# Reading substitutions in a minibinder against an EthD domain-containing protein

The target is an EthD domain-containing protein from Pseudomonadota. The binder is designed against a largely helical patch on its surface.

Target sequence: MLKMTMLVRRLPSLDHDEFDRYWREAHGPLVTRLALPLRIRRYVQTTVDAGDPVQDALRQARGTLAVDFDGLGELWWDSLDDYRAVRSTPEGLAAVAEVTADERRFVDLSRSCLWFGIERPMIG

Starting minibinder, 93 residues: MSEELAEALSGFSPEEQSMIIKFLQTHYQKAKNGGASTAEEIEEAKEDITEYLVVLLEMFAEMNGLDASEYAEEIQELAEEIVEAFFEEYVYN

Predicted starting complex, target first:
């Protein structure tokens, strides 16, 4: 399967709770309703828990950088060909346009990034 | 389809014109089903629909080998023209 991961940073006009609520309650259901024309097989949102003291202690103990993003969006397609096929239909094009326009309402795209990957399951 | 809407769409292929009209009809119907009824609510829906159409036109530009970012003002103006003509024919009428 093809996986796309997006590291997401929120618009400067939103605080983290506003971003999380819009993502969970508006954008998520939109993507879910459009999953068929988008050919999305799985969609997962993971937000950063900035207030977790166990996480802070772990970061300090391991010496990693502080988190400076708001979440990860993860999407799966059967293949790159299925991803590309979305844009071959009017319904698919319309779905991409709607999701992309909605994304601009809460994501700072100029400060976010995305990549395609292939999962290597090690446990589970 | 009105003469104004047909003129606004004249630069697009017949397939693209059909997609744009269906797209606008779909999104307007969604706004009505979501409760848009007052003049203010209809204008808010019109602004939302314009934003959606801008992205669709950007995608058309990219599919035709153009860099959509270089045509941002032209795309915005064209989207506004198309949406205005659509509302004049199907919403305000």
């Amino acid at each position: 399967m093809l996986k796309m991961t997006m590291l997401v940073r929120r618009l400067p006009s939103l605080d983290h709770d506003e971003f999380d609520r819009y993502w969970r309650e508006a954008h998520g259901p939109l993507v879910t309703r459009l999953a068929l024309p988008l050919r999305i097989r799985r969609y997962v949102q993971t937000t950063v828990d900035a207030g977790d003291p166990v996480q802070d202690a772990l970061r300090q103990a391991r010496g990693t950088l502080a988190v400076d993003f708001d979440g990860l969006g993860e999407l799966w397609w059967d293949s790159l060909d299925d991803y590309r096929a979305v844009r071959s239909t009017p319904e698919g094009l319309a779905a991409v346009a709607e999701v992309t326009a909605d994304e601009r309402r809460f994501v700072d795209l100029s400060r976010s990034c995305l990549w395609f990957g292939i999962e290597r399951p090690m446990i589970g | 389809m009105s003469e104004e809407l047909a003129e606004a769409l004249s630069g697009f292929s017949p397939e693209e014109q059909s997609m744009i009209i269906k797209f606008l009809q779909t999104h307007y119907q969604k706004a009505k089903n979501g409760g848009a009824s007052t003049a203010e609510e209809i204008e808010e829906a019109k602004e939302d629909i314009t934003e959606y159409l801008v992205v669709l036109l950007e995608m058309f530009a990219e599919m035709n080998g153009l860099d959509a970012s270089e045509y941002a003002e032209e795309i915005q103006e064209l989207a506004e023209e198309i949406v205005e003509a659509f509302f004049e024919e199907y919403v305000y009428n």

The site lies mostly between target Ser88 and Arg105 and faces the binder's second and third helices. All structures and binding outcomes here are computed by a model, with nothing measured in the lab. Each mutant is built from and compared with the reference, the best design so far. Substitutions always refer to the binder.

## Mutant 1: H27L

What happens when His27, in helix 2, becomes leucine?

Result: The mutant is a far better predicted binder and becomes the reference. Histidine lies against target Glu98, whereas leucine meets target Ala94, a plausible partner for a nonpolar side chain. Binder Met19, Lys22 and Phe23 gain contacts with target Thr89, Pro90 and Leu93, respectively. Some helix 3 contacts go, including binder Asp48's salt bridge to target Arg105, so the benefit may involve the wider fit.

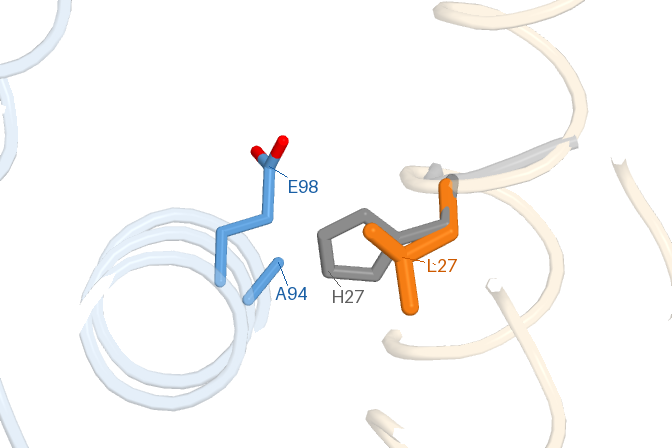
H27L near target Ala94 and Glu98, with the old binder laid onto the new pose (old side chain gray, new orange, target residues blue). Only one of the repeated predictions is pictured each time, with dashes for its possible hydrogen bonds; the text goes by what most predictions agree on, which may be fewer bonds.

## Mutant 2: E51A

How does alanine fare in place of Glu51, in helix 3?

Result: By the model, binding is much less likely. Glutamate rests against target Ala101 and forms a salt bridge with target Arg105; alanine only grazes Ala101. Binder Asp48 regains its bridge to Arg105, but the helix 2 contacts just gained disappear. Glutamate's reach and charge probably help seat the binder.

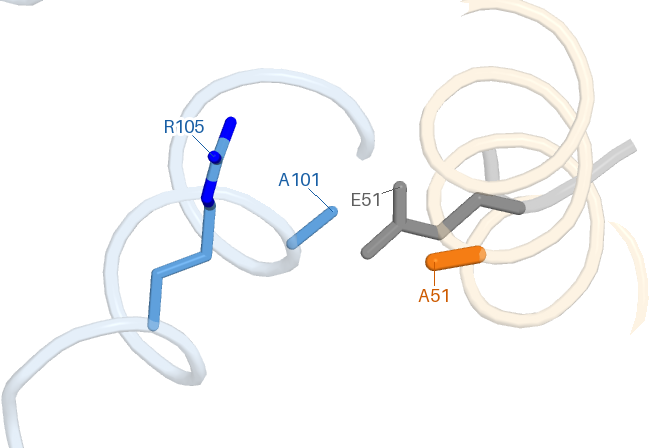
E51A beside target Ala101 and Arg105.

## Mutant 3: E51D and V55L

What if Glu51 shortens to aspartate while Val55, a turn along helix 3, grows to leucine?

Result: The pair is predicted to be very harmful. The model cannot place this binder reliably, so no new contacts can be read. Aspartate may fall short of target Arg105, or leucine may fit poorly where valine meets target Ala97 and Thr100. The two effects cannot be separated.

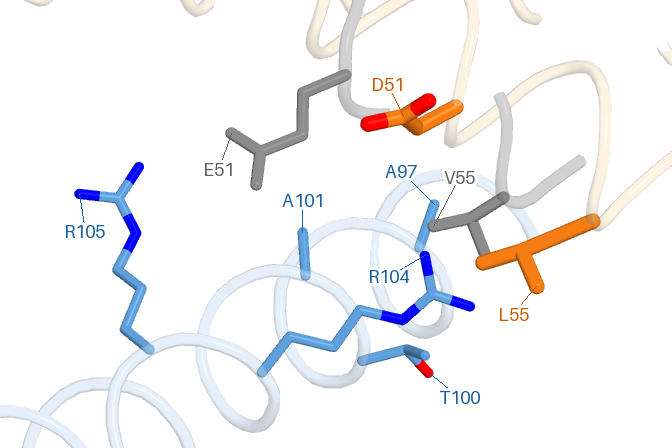
E51D and V55L with target Ala97, Thr100, Ala101, Arg104 and Arg105.

## Mutant 4: T26V and V55I

What follows from valine at Thr26, in helix 2, together with isoleucine at Val55?

Result: This is a better predicted binder, and both substitutions join H27L in the reference. Val26 swaps threonine's hydroxyl for a methyl group, keeping the contact with target Glu91 and adding Pro90. Ile55 retains target Ala97 and Thr100 and extends to Ala101 and Arg104. Broader nonpolar contact is a likely explanation, though neither substitution can be credited alone.

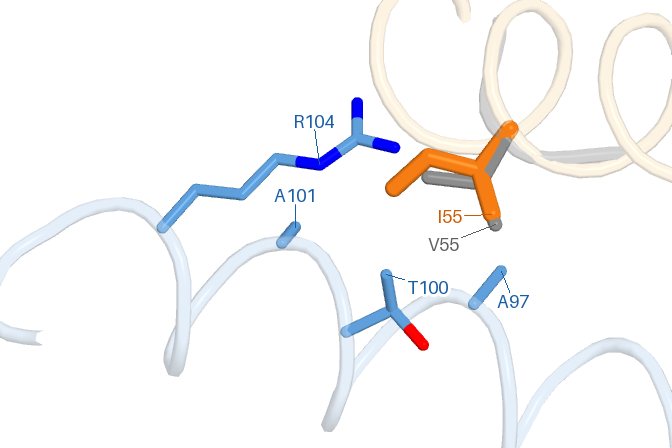
V55I among target Ala97, Thr100, Ala101 and Arg104.

## Mutant 5: F23L and L27Y

In helix 2, what is the effect of changing Phe23 to leucine and Leu27 to tyrosine?

Result: The mutant is a much poorer predicted binder, and its position on the target is uncertain. In the reference, Phe23 covers target Leu93, Ala94 and Ala97, while Leu27 touches Ala94 and Glu98. Losing one ring could leave a gap and adding the other could crowd the surface, but no dependable structure confirms either idea.

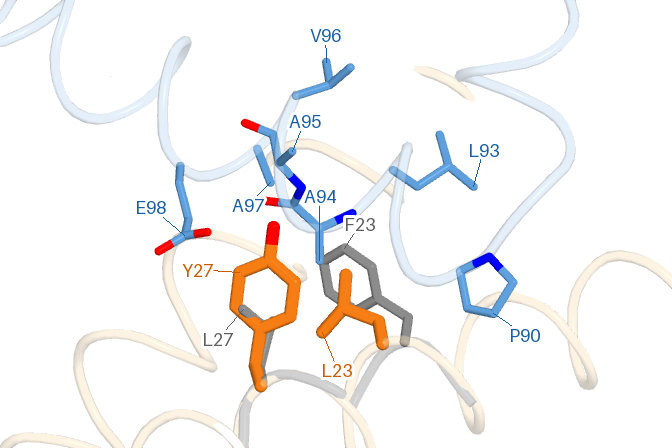
F23L and L27Y laid onto the reference pose, near target Leu93, Ala94, Ala97 and Glu98.

## Mutant 6: F23L

What does leucine at position 23 do by itself?

Result: It is predicted to be strongly harmful. Leucine keeps target Leu93 and Ala94 but misses Ala97. Binder Leu56 picks up Ala97, while binder Ile55 loses it and binder Leu27 leaves target Glu98. The phenylalanine ring seems to fit this surface in a way that also supports its neighbors' contacts.

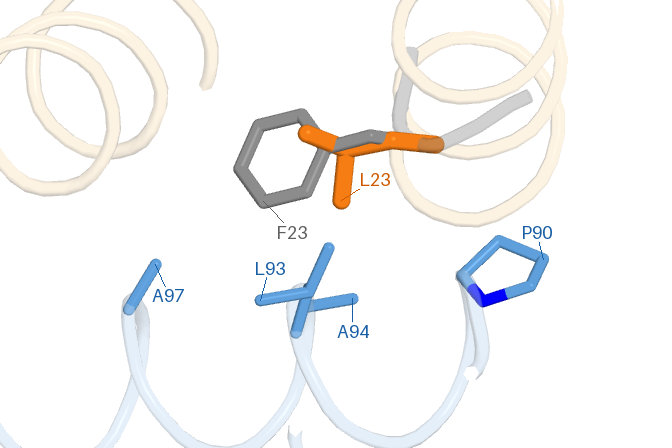
F23L with target Pro90, Leu93, Ala94 and Ala97.

## Mutant 7: I55T

How does the design respond to threonine at Ile55?

Result: The model makes it far less likely to bind. Threonine still touches target Ala97 and Thr100 but gives up Ala101 and Arg104. It branches near the backbone as isoleucine does, yet is shorter and polar, which probably suits this alanine-rich surface less well.

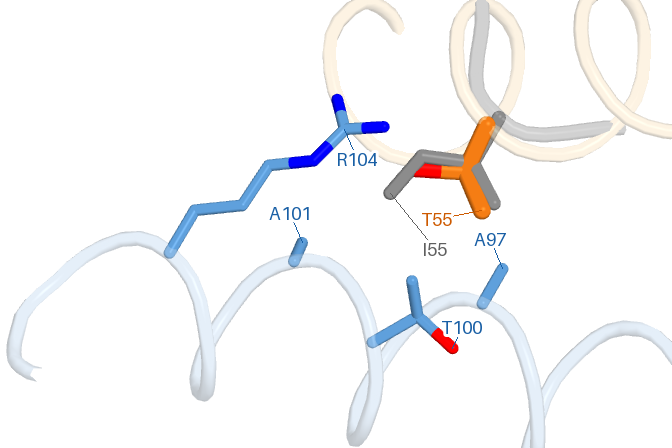
I55T facing target Ala97, Thr100, Ala101 and Arg104.

## Mutant 8: F23L and E51Q

What if F23L is combined with glutamine at Glu51?

Result: A much poorer predicted binder emerges. Leu23 again misses target Ala97, with the same rearrangement of its neighbors. Glutamine, similar in size to glutamate but neutral, loses the bridge to target Arg105 and has no lasting hold on the target. Since F23L alone is very damaging, glutamine's share is unknown.

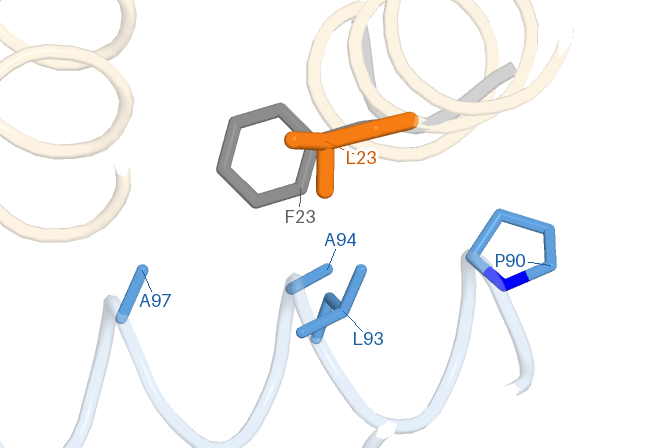
F23L in the double mutant, beside target Pro90, Leu93, Ala94 and Ala97.

## Mutant 9: I55Q

How does glutamine compare with isoleucine at position 55?

Result: The substitution is predicted to be very harmful. Glutamine touches target Thr100 and Ala101 but loses Ala97 and Arg104. Length alone appears insufficient: a flexible chain ending in a polar amide may cover this patch less snugly than isoleucine.

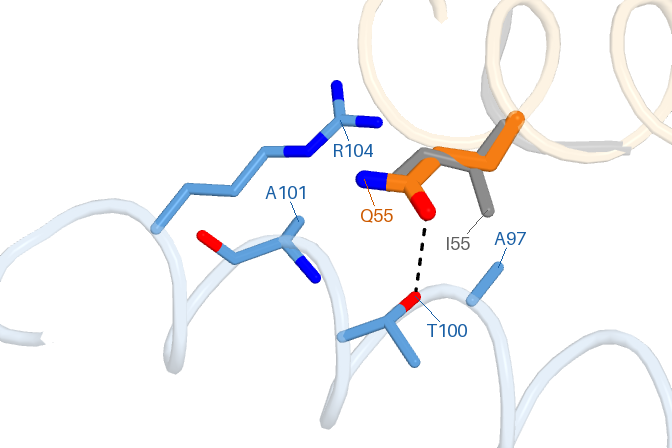
I55Q with target Ala97, Thr100, Ala101 and Arg104.

## Mutant 10: F23Y and L56A

What happens when Phe23 becomes tyrosine and Leu56, in helix 3, becomes alanine?

Result: Binding is far less likely, by the model. Tyrosine keeps target Leu93 and Ala94 but trades Ala97 for Pro90, while Ala56 no longer reaches Leu93. Binder Met19 gains target Ser88, but binder Leu27 loses target Glu98 and binder Glu51 loses both Ala101 and Arg105. The added hydroxyl, the shortened side chain or both could be responsible.

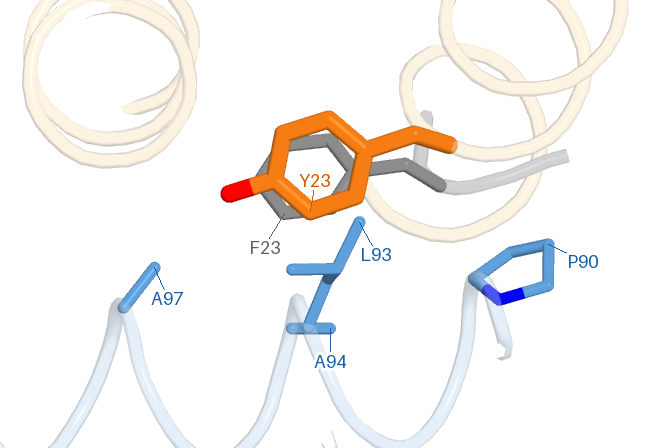
F23Y near target Pro90, Leu93, Ala94 and Ala97.

## Mutant 11: F23W and L27R

What comes of tryptophan at position 23 with arginine at position 27?

Result: This is a far poorer predicted binder, for which the model finds no trustworthy arrangement. Arginine could in principle pair with target Glu98, but it replaces leucine's nonpolar contact with Ala94, and tryptophan may be too bulky for phenylalanine's place. Both explanations remain conjecture.

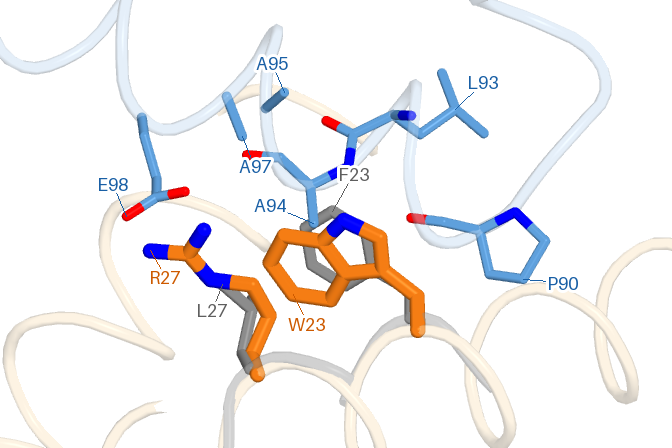
F23W and L27R laid onto the reference pose, near target Leu93, Ala94, Ala97 and Glu98.

## Mutant 12: M19A

What is the effect of trimming Met19, in helix 2, to alanine?

Result: The predicted harm is large. Methionine spans target Thr89, Pro90 and Leu93, whereas alanine keeps only Pro90. The binder settles differently: its Lys22 and Val26 leave target Pro90, and its Phe23 leaves Leu93. New contacts, including a salt bridge from binder Lys30 to target Asp102, do not compensate. The long methionine probably anchors this end of the interface.

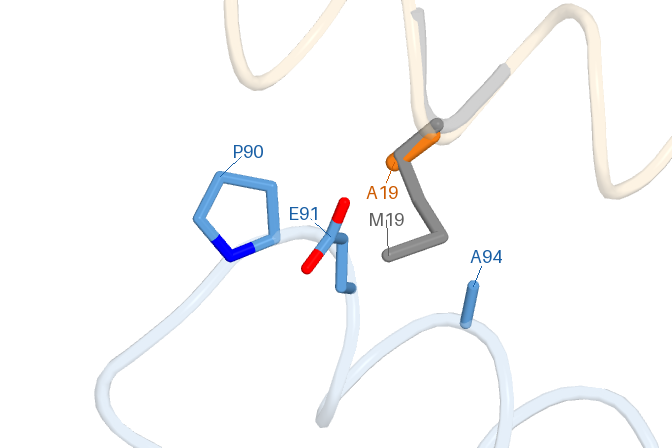
M19A near target Pro90, Glu91 and Ala94, with the old binder laid onto the new pose.

## Mutant 13: E51R and L56M

How do arginine at Glu51 and methionine at Leu56 fare together?

Result: The mutant is less likely to bind, by the model. Arg51 keeps the contact with target Ala101 but puts a positive charge near target Arg105, replacing attraction with probable repulsion. Met56 only brushes target Leu93, which leucine rests against. Either change could contribute.

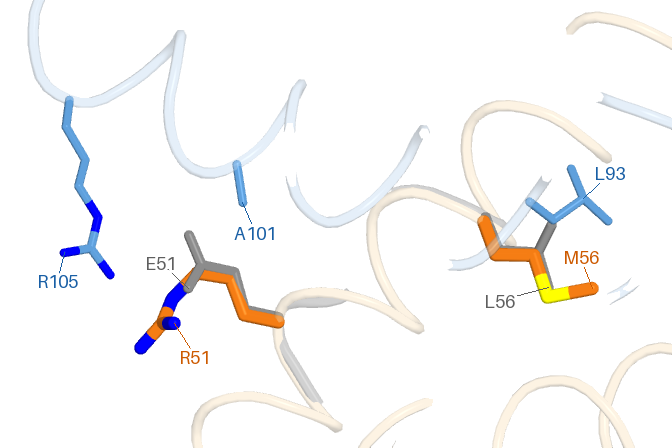
E51R and L56M with target Leu93, Ala101 and Arg105.

## Mutant 14: V26K

What does lysine do in place of Val26?

Result: It makes a much poorer predicted binder, with no reliable placement on the target. Although target Glu91 offers an opposite charge, valine's compact contact with Pro90 and Glu91 may be hard for a long, charged chain to reproduce. Without dependable contacts, the cause stays uncertain.

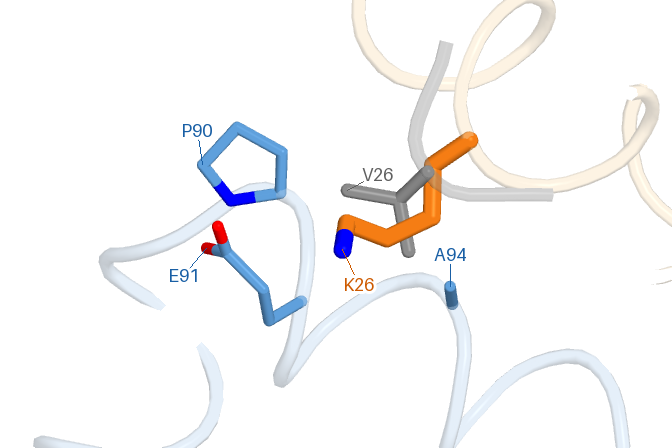
V26K with target Pro90, Glu91 and Ala94.

## Mutant 15: F23V and V26A

What if Phe23 shrinks to valine and Val26 to alanine?

Result: The pair is predicted to be harmful. Val23 touches target Pro90, Leu93 and Ala94, leaving Ala97 to binder Leu56, and Ala26 loses hold of target Pro90 and Glu91. Reduced nonpolar coverage may be the cause. The penalty is milder than for F23L, however, so size alone cannot explain position 23.

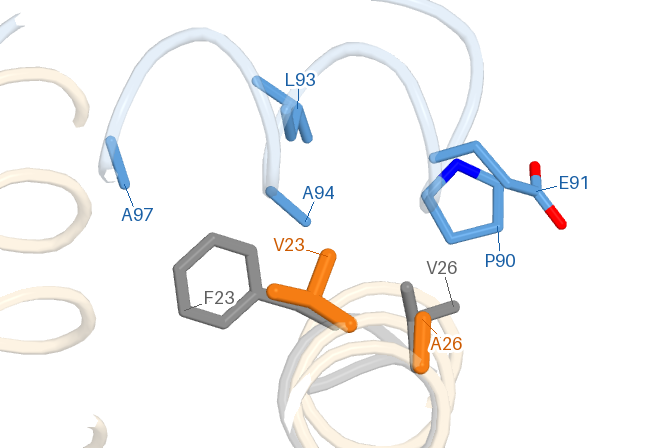
F23V and V26A with target Pro90, Glu91, Leu93, Ala94 and Ala97.

## Mutant 16: E51A

How does E51A fare now that the reference carries Val26 and Ile55?

Result: It gives a poorer predicted binder. Alanine loses both the contact with target Ala101 and the bridge to Arg105, again suggesting that glutamate's reach and charge matter. The drop is smaller than before, perhaps because the helix 2 contacts survive this time.

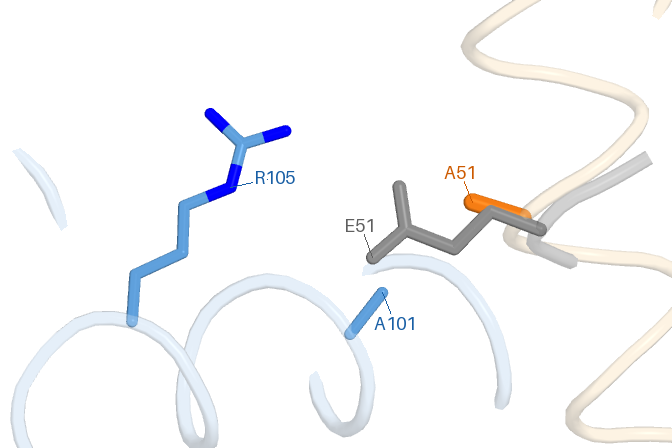
E51A in the updated reference, beside target Ala101 and Arg105.

## Mutant 17: I55E

What happens with glutamate at position 55?

Result: By the model, this mutant is less likely to bind. Glutamate keeps isoleucine's contacts with target Ala97, Thr100, Ala101 and Arg104, adding a hydrogen bond to Thr100 and a salt bridge to Arg104. These may explain why it suffers less than threonine or glutamine. Still, the cost of pulling a charged group away from water may outweigh the new bonds.

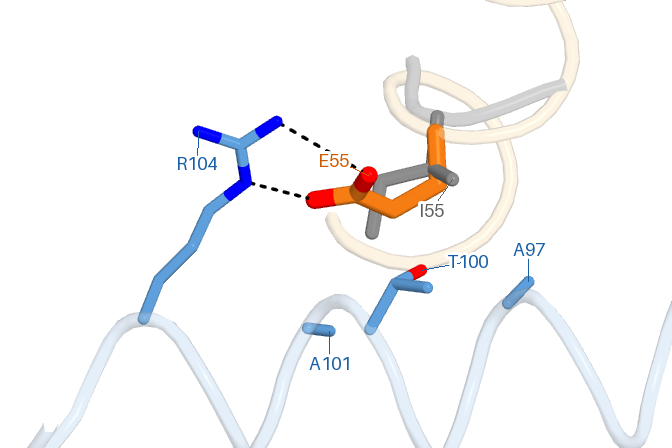
I55E among target Ala97, Thr100, Ala101 and Arg104.

## The final design

The best design overall is mutant 4, carrying T26V, H27L and V55I. It is a far better predicted binder than the start, and the model is confident in its interface.

Final sequence: MSEELAEALSGFSPEEQSMIIKFLQVLYQKAKNGGASTAEEIEEAKEDITEYLVILLEMFAEMNGLDASEYAEEIQELAEEIVEAFFEEYVYN

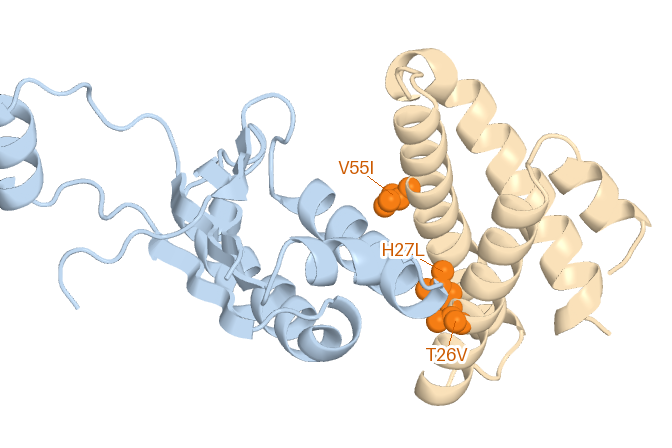
The whole final complex, with the target pale blue, the binder pale orange and side chains that differ from the start as orange spheres.

## What this target wants from a binder

The predictions favor a closely fitted nonpolar center. On binder helix 2, that means long Met19 across target Thr89, Pro90 and Leu93, compact Val26 against Pro90 and Glu91, and Leu27 against Ala94 and Glu98. Phe23 covers target Leu93, Ala94 and Ala97, and every mutant replacing it fares worse in the model. On helix 3, Ile55 is favored over polar alternatives for the patch from target Ala97 to Arg104.

Around this center, the predictions favor glutamate at binder position 51, opposite target Arg105. Binder Lys30 and Glu58 also form salt bridges, to target Glu98 and Arg104, while binder Lys22, Tyr52, Leu56 and Met59 add packing; none of these is tested alone.

The predictions argue against trimming Met19 or Glu51, replacing the Phe23 ring, putting lysine at position 26, or making position 55 polar or charged, even when that creates a salt bridge.